User: The target is a predicted Fe-Mo cluster-binding protein of the NifX family, from an unclassified Butyrivibrio.

Target sequence: MKYQVALASYSGENIDLHFGRCVKFLIAEITDNANWEYVDEIDTGLACNGGCDHENIEAVAEKISHCKYALSARIGPGAARILLSKGIKALEIENEIDQAIEKLMIYDRARSDRAVVENT

Starting antibody Fv, numbered sequentially along each chain: VH: QVQLQQSGPRLVRPSQTLSLTCAISGDSVSGSRLRWSWIRQSPSRGLEWLGRTRYHNTWSNDYAVSVKSRITVNPDTSRNQFTLQLNSVTPEDTALYYCARSIIGRRKVSYYFDYWGQGTLVTVSS VL: QSALTQPASVSGSPGQSITISCTGTSSNIGAGNNVSWYQQHPDKAPKVLLYEVSKRASGVSSRFSGSKSGNTASLTISGLQAEDQADYHCSSLEFLFLPVFGGGTKLTVL

Structure prediction before any mutation:
Amino acid sequence: MKYQVALASYSGENIDLHFGRCVKFLIAEITDNANWEYVDEIDTGLACNGGCDHENIEAVAEKISHCKYALSARIGPGAARILLSKGIKALEIENEIDQAIEKLMIYDRARSDRAVVENT
Amino acid sequence: QVQLQQSGPRLVRPSQTLSLTCAISGDSVSGSRLRWSWIRQSPSRGLEWLGRTRYHNTWSNDYAVSVKSRITVNPDTSRNQFTLQLNSVTPEDTALYYCARSIIGRRKVSYYFDYWGQGTLVTVSS
Amino acid sequence: QSALTQPASVSGSPGQSITISCTGTSSNIGAGNNVSWYQQHPDKAPKVLLYEVSKRASGVSSRFSGSKSGNTASLTISGLQAEDQADYHCSSLEFLFLPVFGGGTKLTVL
Repeated sequence: MKYQVALASYSGENIDLHFGRCVKFLIAEITDNANWEYVDEIDTGLACNGGCDHENIEAVAEKISHCKYALSARIGPGAARILLSKGIKALEIENEIDQAIEKLMIYDRARSDRAVVENT
Repeated sequence: QVQLQQSGPRLVRPSQTLSLTCAISGDSVSGSRLRWSWIRQSPSRGLEWLGRTRYHNTWSNDYAVSVKSRITVNPDTSRNQFTLQLNSVTPEDTALYYCARSIIGRRKVSYYFDYWGQGTLVTVSS
Repeated sequence: QSALTQPASVSGSPGQSITISCTGTSSNIGAGNNVSWYQQHPDKAPKVLLYEVSKRASGVSSRFSGSKSGNTASLTISGLQAEDQADYHCSSLEFLFLPVFGGGTKLTVL
């Protein structure tokens, strides 16, 4: 089982950017909720330039639409809703990237276990 | 065992398009986590990264701001190569052009050029 | 104009240690561990020496070492040898994305 996550990072060490101020996302691939590696980087341009326009947020979301999750230090509720409409779950996590991905793996396991119980 | 072999004309007239090819052996142009770049070198500017092509689910290109309006980098999977097109050249584009491979780091943000072509000196002159 | 600043030239005698600096900004060298160094002999393509600040590429002598502090990266060559006479280039990523290079440093071995 594999999924991808977009990471809002200026430092390359921490999830340290507001979603709207992120011009480039690091892309990690998570395998079996146990291992992960960087696989790509995507230039999205700013979602918020003087204001958070719905069209700009949709453009960013489309460029990362293959990701199951997007991690940022902060994200507004409107932007999070637009991401979710594209199948992307936004999470606010301000940690070192390794720690943030470990927390994401725990979150994803719990979410997946809940879905299995509901369908059995 | 990875080798990059360049080809293309050495003299280009001002306003024309500079075109170069980089043939790859020992690797695949569509390889995972690989980036295929063009870099040029001149005495006045040193090494200057121009652009790259990369494959991850689809093909993507990234270009240096200084040349973004004039540059195209194209992969060719059937010939296992990639090309540079630089439009509307001037004498300022006279340089030694290299193709190079890089790999994205697994757990750290890192990006370095581990294989280089032999270089092609391109002169832009009337 | 190079994005990263290197001295134009440095020199040393055989057996000495020399250091080449590479100064950038918080958006390139100051961000993460994205510094690499290349050696280029006359009429040859550049060859990677170091990546991720201090990791040596395959086959590179332990005489080559790298470090960084703040926005400045350093390449140190110990036990200088005649074959070390070459141009040296530093590189980093602007905003963790686009490669940038220094202007290059000519090392002369006296």

Model: All structures and binding effects discussed here are inferred by computation, not measured.

User: What does light F95Y do?

Model: Light F95, in CDR-L3, rests against target Y10. The mutation gives a predicted gain, so this design becomes the parent sequence. Tyrosine keeps the aromatic contact, but its hydroxyl finds no clear partner, leaving the gain unexplained.

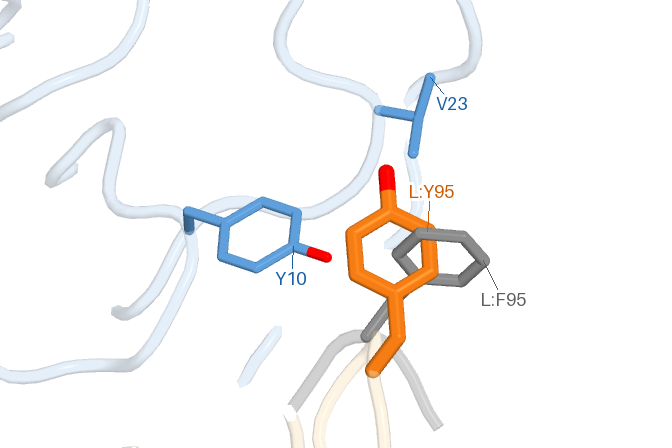
Light F95Y beside target Y10 and V23, with the old side chain gray, the new one orange and target residues blue. Dashes in these pictures mark polar contacts in a single prediction; the discussion ignores those that don't recur across predictions.

User: What about heavy V109L?

Model: Heavy V109, in CDR-H3, sits against target G12, L26 and Y38. The predicted loss is large, and valine stays. Leucine retains only the L26 contact, suggesting that its longer, differently branched side chain fits this patch poorly.

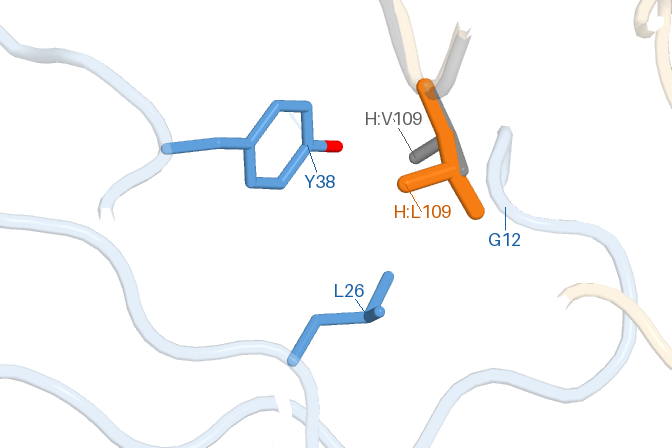
Heavy V109L with target G12, L26 and Y38.

User: And heavy R107D, in the same loop?

Model: Heavy R107 lies against target W36 and hydrogen-bonds to its backbone. Aspartate is predicted to impair binding severely and is not kept. No reliable bound structure emerges, but a short acidic side chain probably cannot replace arginine's reach or hydrogen-bond donors.

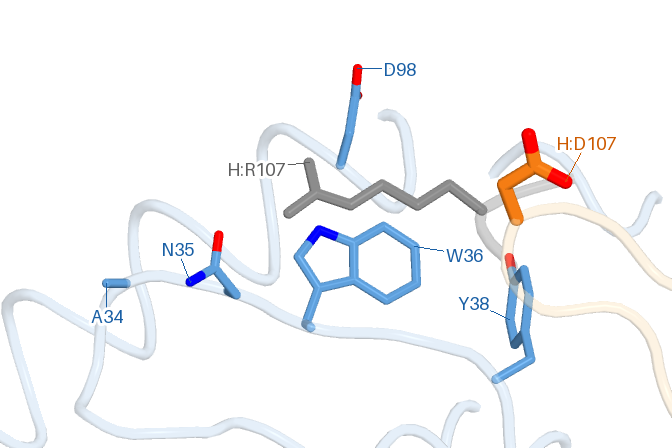
Heavy R107D near target N35, W36, Y38 and D98.

User: How do heavy H56N and V109L fare together?

Model: Heavy H56, in CDR-H2, hydrogen-bonds to target Q4 and touches V39 and D40, while heavy V109 meets target G12, L26 and Y38. The pair brings a predicted loss, so the parent sequence stands. Asparagine keeps Q4 and D40 but loses V39, and leucine loses G12. The setback is smaller than with V109L alone, so asparagine may partly offset leucine's cost.

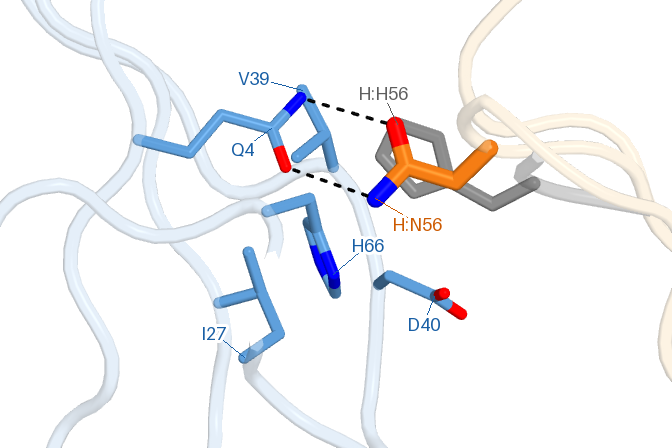
Heavy H56N near target Q4, V39 and D40.

User: What happens with heavy G105N?

Model: This CDR-H3 glycine only grazes target Y38. Predicted binding is essentially unchanged, and glycine stays. Asparagine makes the same marginal contact, probably because its side chain has little target surface within reach.

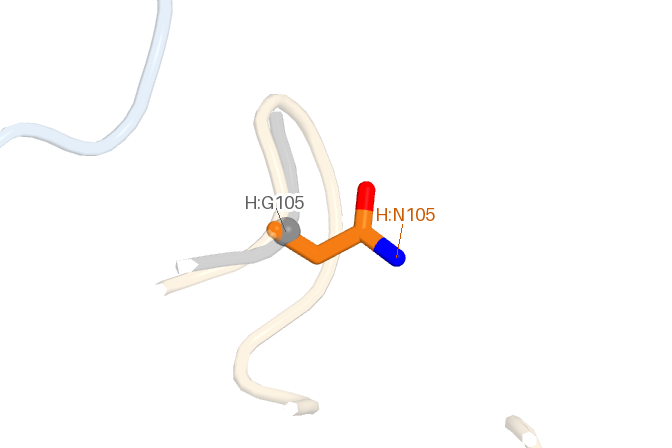
Heavy G105N, with no target residue close enough to draw.

User: Suppose heavy G105Y is combined with light F97N?

Model: Heavy G105 skims target Y38, while light F97, in CDR-L3, contacts target S11, G12, K24, L26 and E41. This design shows a large predicted loss and is set aside. Its bound arrangement is too uncertain to describe. Removing the phenyl ring's broad contact could matter, but the result cannot be assigned to either mutation.

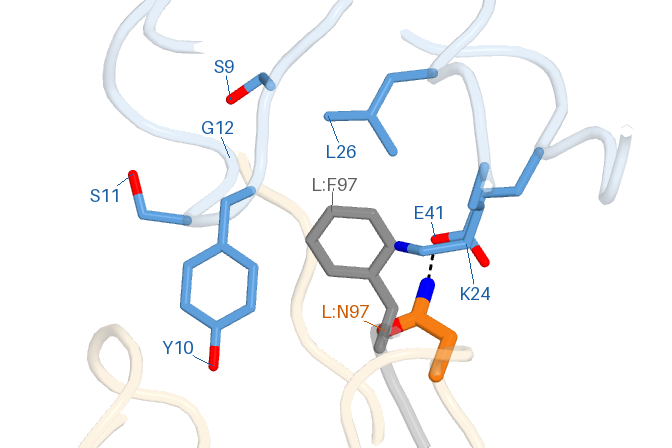
Light F97N amid target S11, G12, K24, L26 and E41.

User: What is the effect of heavy R35F?

Model: In the parent sequence, this CDR-H1 arginine just brushes target V39, D40 and E41. Phenylalanine is predicted to impair binding, so arginine remains. The ring makes no consistent target contact. A positive charge near those two acidic residues may help even without a stable salt bridge.

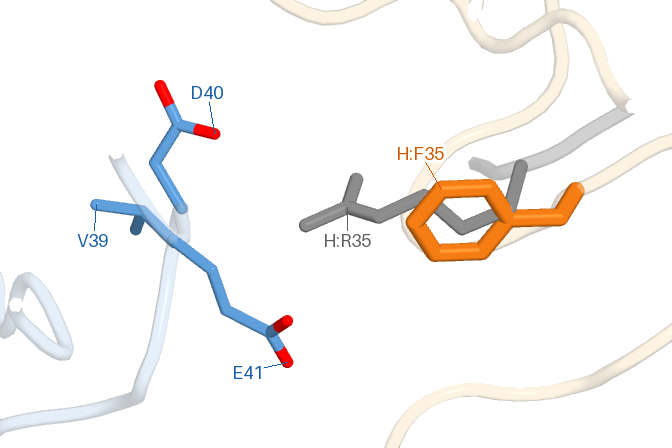
Heavy R35F near target V39, D40 and E41.

User: How about light L96P?

Model: Light L96, in CDR-L3, touches target V23 and K24, and its backbone hydrogen-bonds to K24. Proline is predicted to improve binding and joins the parent sequence. Those contacts persist, while light Y95 gains contact with target L17 and a hydrogen bond to the V23 backbone. Heavy K108 also forms a salt bridge with target E13. Proline's rigid ring may hold the loop in a favorable shape.

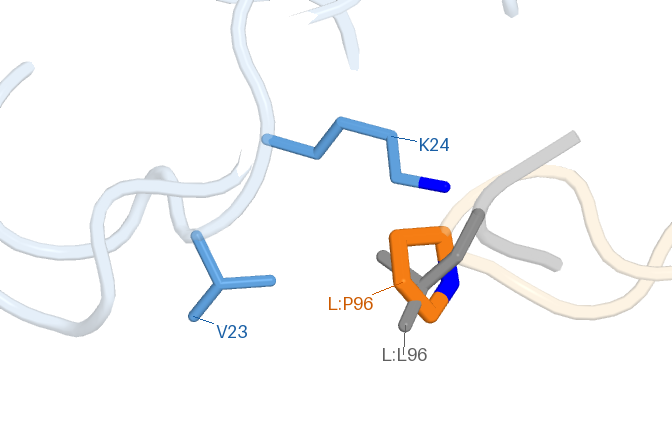
Light L96P beside target V23 and K24.

User: And light P96M?

Model: The proline sits against target V23 and K24, with that backbone hydrogen bond. Replacing it produces a predicted loss, so it stays. Methionine keeps the bond but shifts onto target G12 and L26, and heavy K108 loses its salt bridge. Since leucine also trails proline, backbone restraint probably matters more here than hydrophobic bulk.

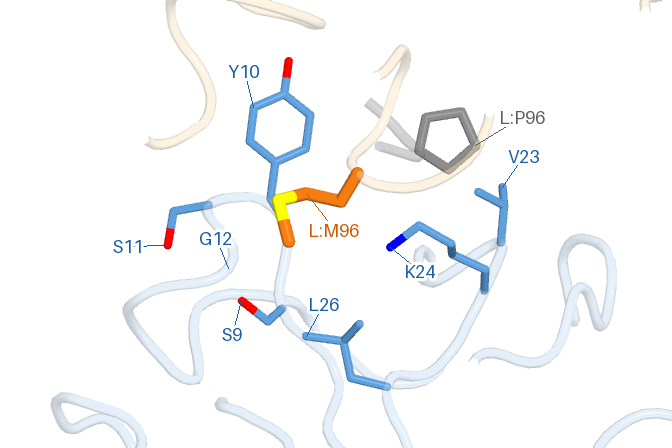
Light P96M with target G12, V23, K24 and L26.

User: What comes of heavy R54W with heavy I104L?

Model: Heavy R54, in CDR-H2, forms a salt bridge with target D40, touches E41 and lies near the positive K24. Heavy I104, in CDR-H3, hardly reaches target E41. The result is a predicted gain, and both mutations enter the parent sequence. Tryptophan hydrogen-bonds to target D40, while leucine settles against target Y38, V39 and D40. Less charge repulsion and broader packing may both contribute, though their effects are not separated.

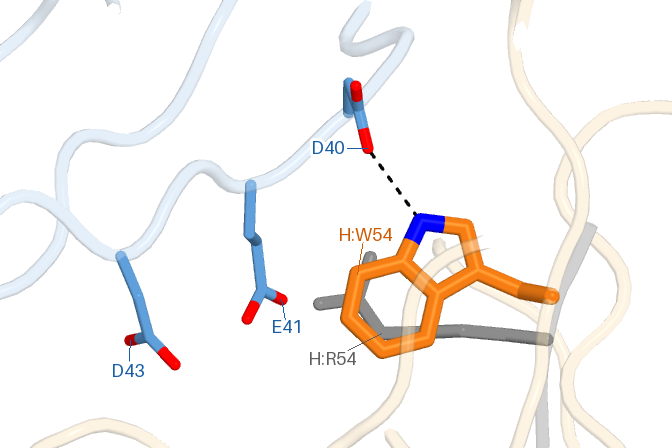
Heavy R54W near target D40, E41 and D43.

User: What about heavy R33V alongside light F97N?

Model: Heavy R33, in CDR-H1, forms a salt bridge with target E37, and light F97 now touches target Y10, G12, L26 and E41. Predicted binding holds about level, and neither mutation is adopted. Valine only skims target Y38 and V39, while asparagine touches and hydrogen-bonds to E41. That bond and a new salt bridge from heavy R35 to target D40 may compensate for the lost contacts.

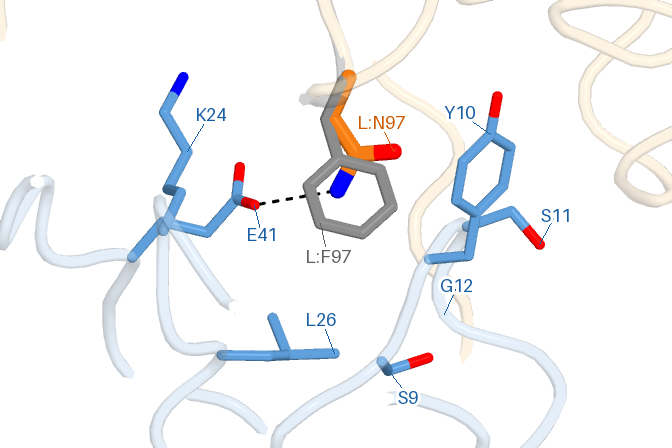
Light F97N amid target Y10, G12, L26 and E41.

User: How does heavy W54V compare?

Model: Heavy W54 donates a hydrogen bond to target D40. Valine is predicted to impair binding, so tryptophan stays. The smaller residue has no lasting target contact. Both arginine and tryptophan reach D40, suggesting that this position benefits from a large side chain carrying a donor.

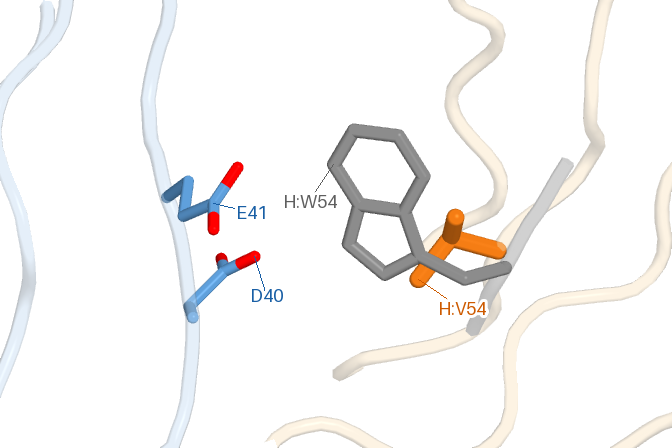
Heavy W54V near target D40 and E41.

User: What does heavy V109I do?

Model: Heavy V109 now rests on target L26 and Y38. The prediction shows no appreciable change, and valine remains. Isoleucine preserves both contacts. Like valine, and unlike leucine, it branches at the beta carbon, which may be the shape this site prefers.

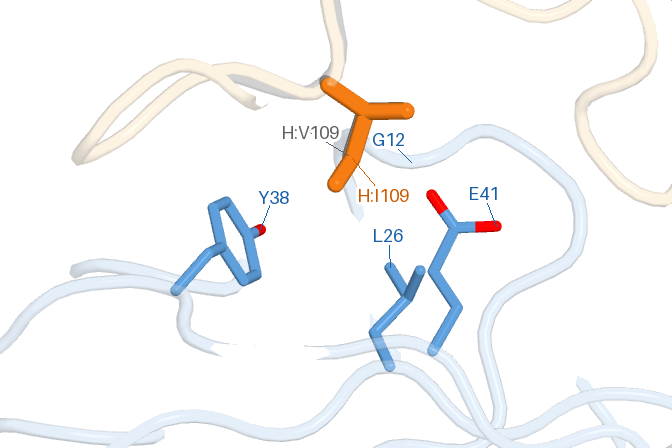
Heavy V109I with target G12, L26, Y38 and E41.

User: And heavy G105Y by itself?

Model: The glycine still makes only glancing contact with target Y38. This design is predicted to bind about as well as the parent sequence, which is retained. Tyrosine likewise just grazes Y38, so the position appears permissive. Both heavy G105Y and light F97N are thus tolerated in other designs, and their earlier joint loss may reflect the combination or the earlier parent sequence.

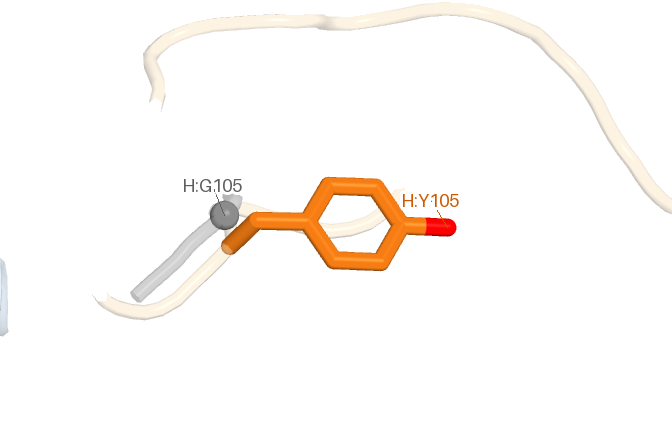
Heavy G105Y, with no target residue near enough to show.

User: What happens with heavy Y111V?

Model: Heavy Y111, in CDR-H3, leans on target E41 and hydrogen-bonds to it. The predicted effect is neutral, and tyrosine stays. Valine makes no persistent target contact, while heavy V109 regains target G12. The tyrosine's bond may add little, perhaps because water can satisfy the glutamate equally well.

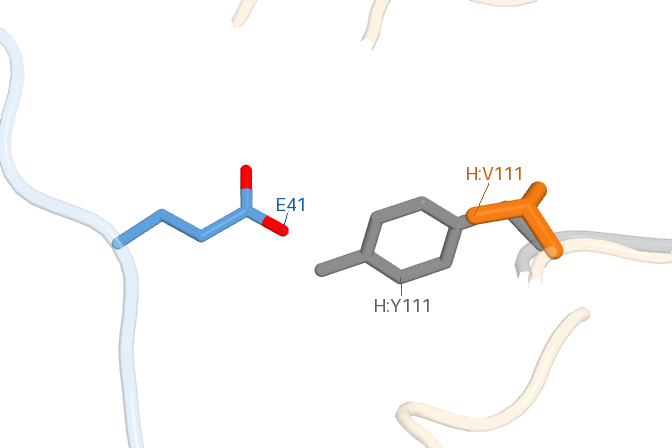
Heavy Y111V beside target E41.

User: Which design is best overall?

Model: It carries light F95Y and L96P with heavy R54W and I104L. Its predicted gain over the start is large, and its interface is modelled with confidence.

Its sequence is: VH: QVQLQQSGPRLVRPSQTLSLTCAISGDSVSGSRLRWSWIRQSPSRGLEWLGRTWYHNTWSNDYAVSVKSRITVNPDTSRNQFTLQLNSVTPEDTALYYCARSILGRRKVSYYFDYWGQGTLVTVSS VL: QSALTQPASVSGSPGQSITISCTGTSSNIGAGNNVSWYQQHPDKAPKVLLYEVSKRASGVSSRFSGSKSGNTASLTISGLQAEDQADYHCSSLEYPFLPVFGGGTKLTVL

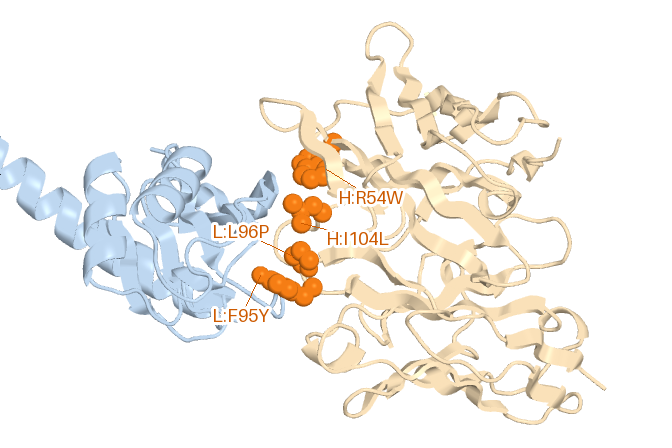
The whole final complex, with the target pale blue, the binder pale orange and side chains that differ from the start as orange spheres.

User: What does this target want from a binder?

Model: The predictions favor a CDR-H3 lying along the target strand from N35 to E41. Heavy R106 pairs backbones with target Y38 and forms a salt bridge with E37, while the long, basic heavy R107 holds target W36. Heavy 109 prefers valine or isoleucine against target L26 and Y38. Tryptophan at heavy 54 and leucine at heavy 104 are favored as a pair, supplying a hydrogen bond and packing around target D40.

On the light chain, they favor tyrosine at 95, against target Y10, L17 and V23, and rigid proline at 96, against target V23 and K24. Heavy 105 and 111 appear more forgiving.

They disfavor aspartate at heavy 107, leucine at heavy 109, valine at heavy 54, phenylalanine in place of heavy R35, and flexible leucine or methionine at light 96. Combining heavy G105Y with light F97N also looks risky.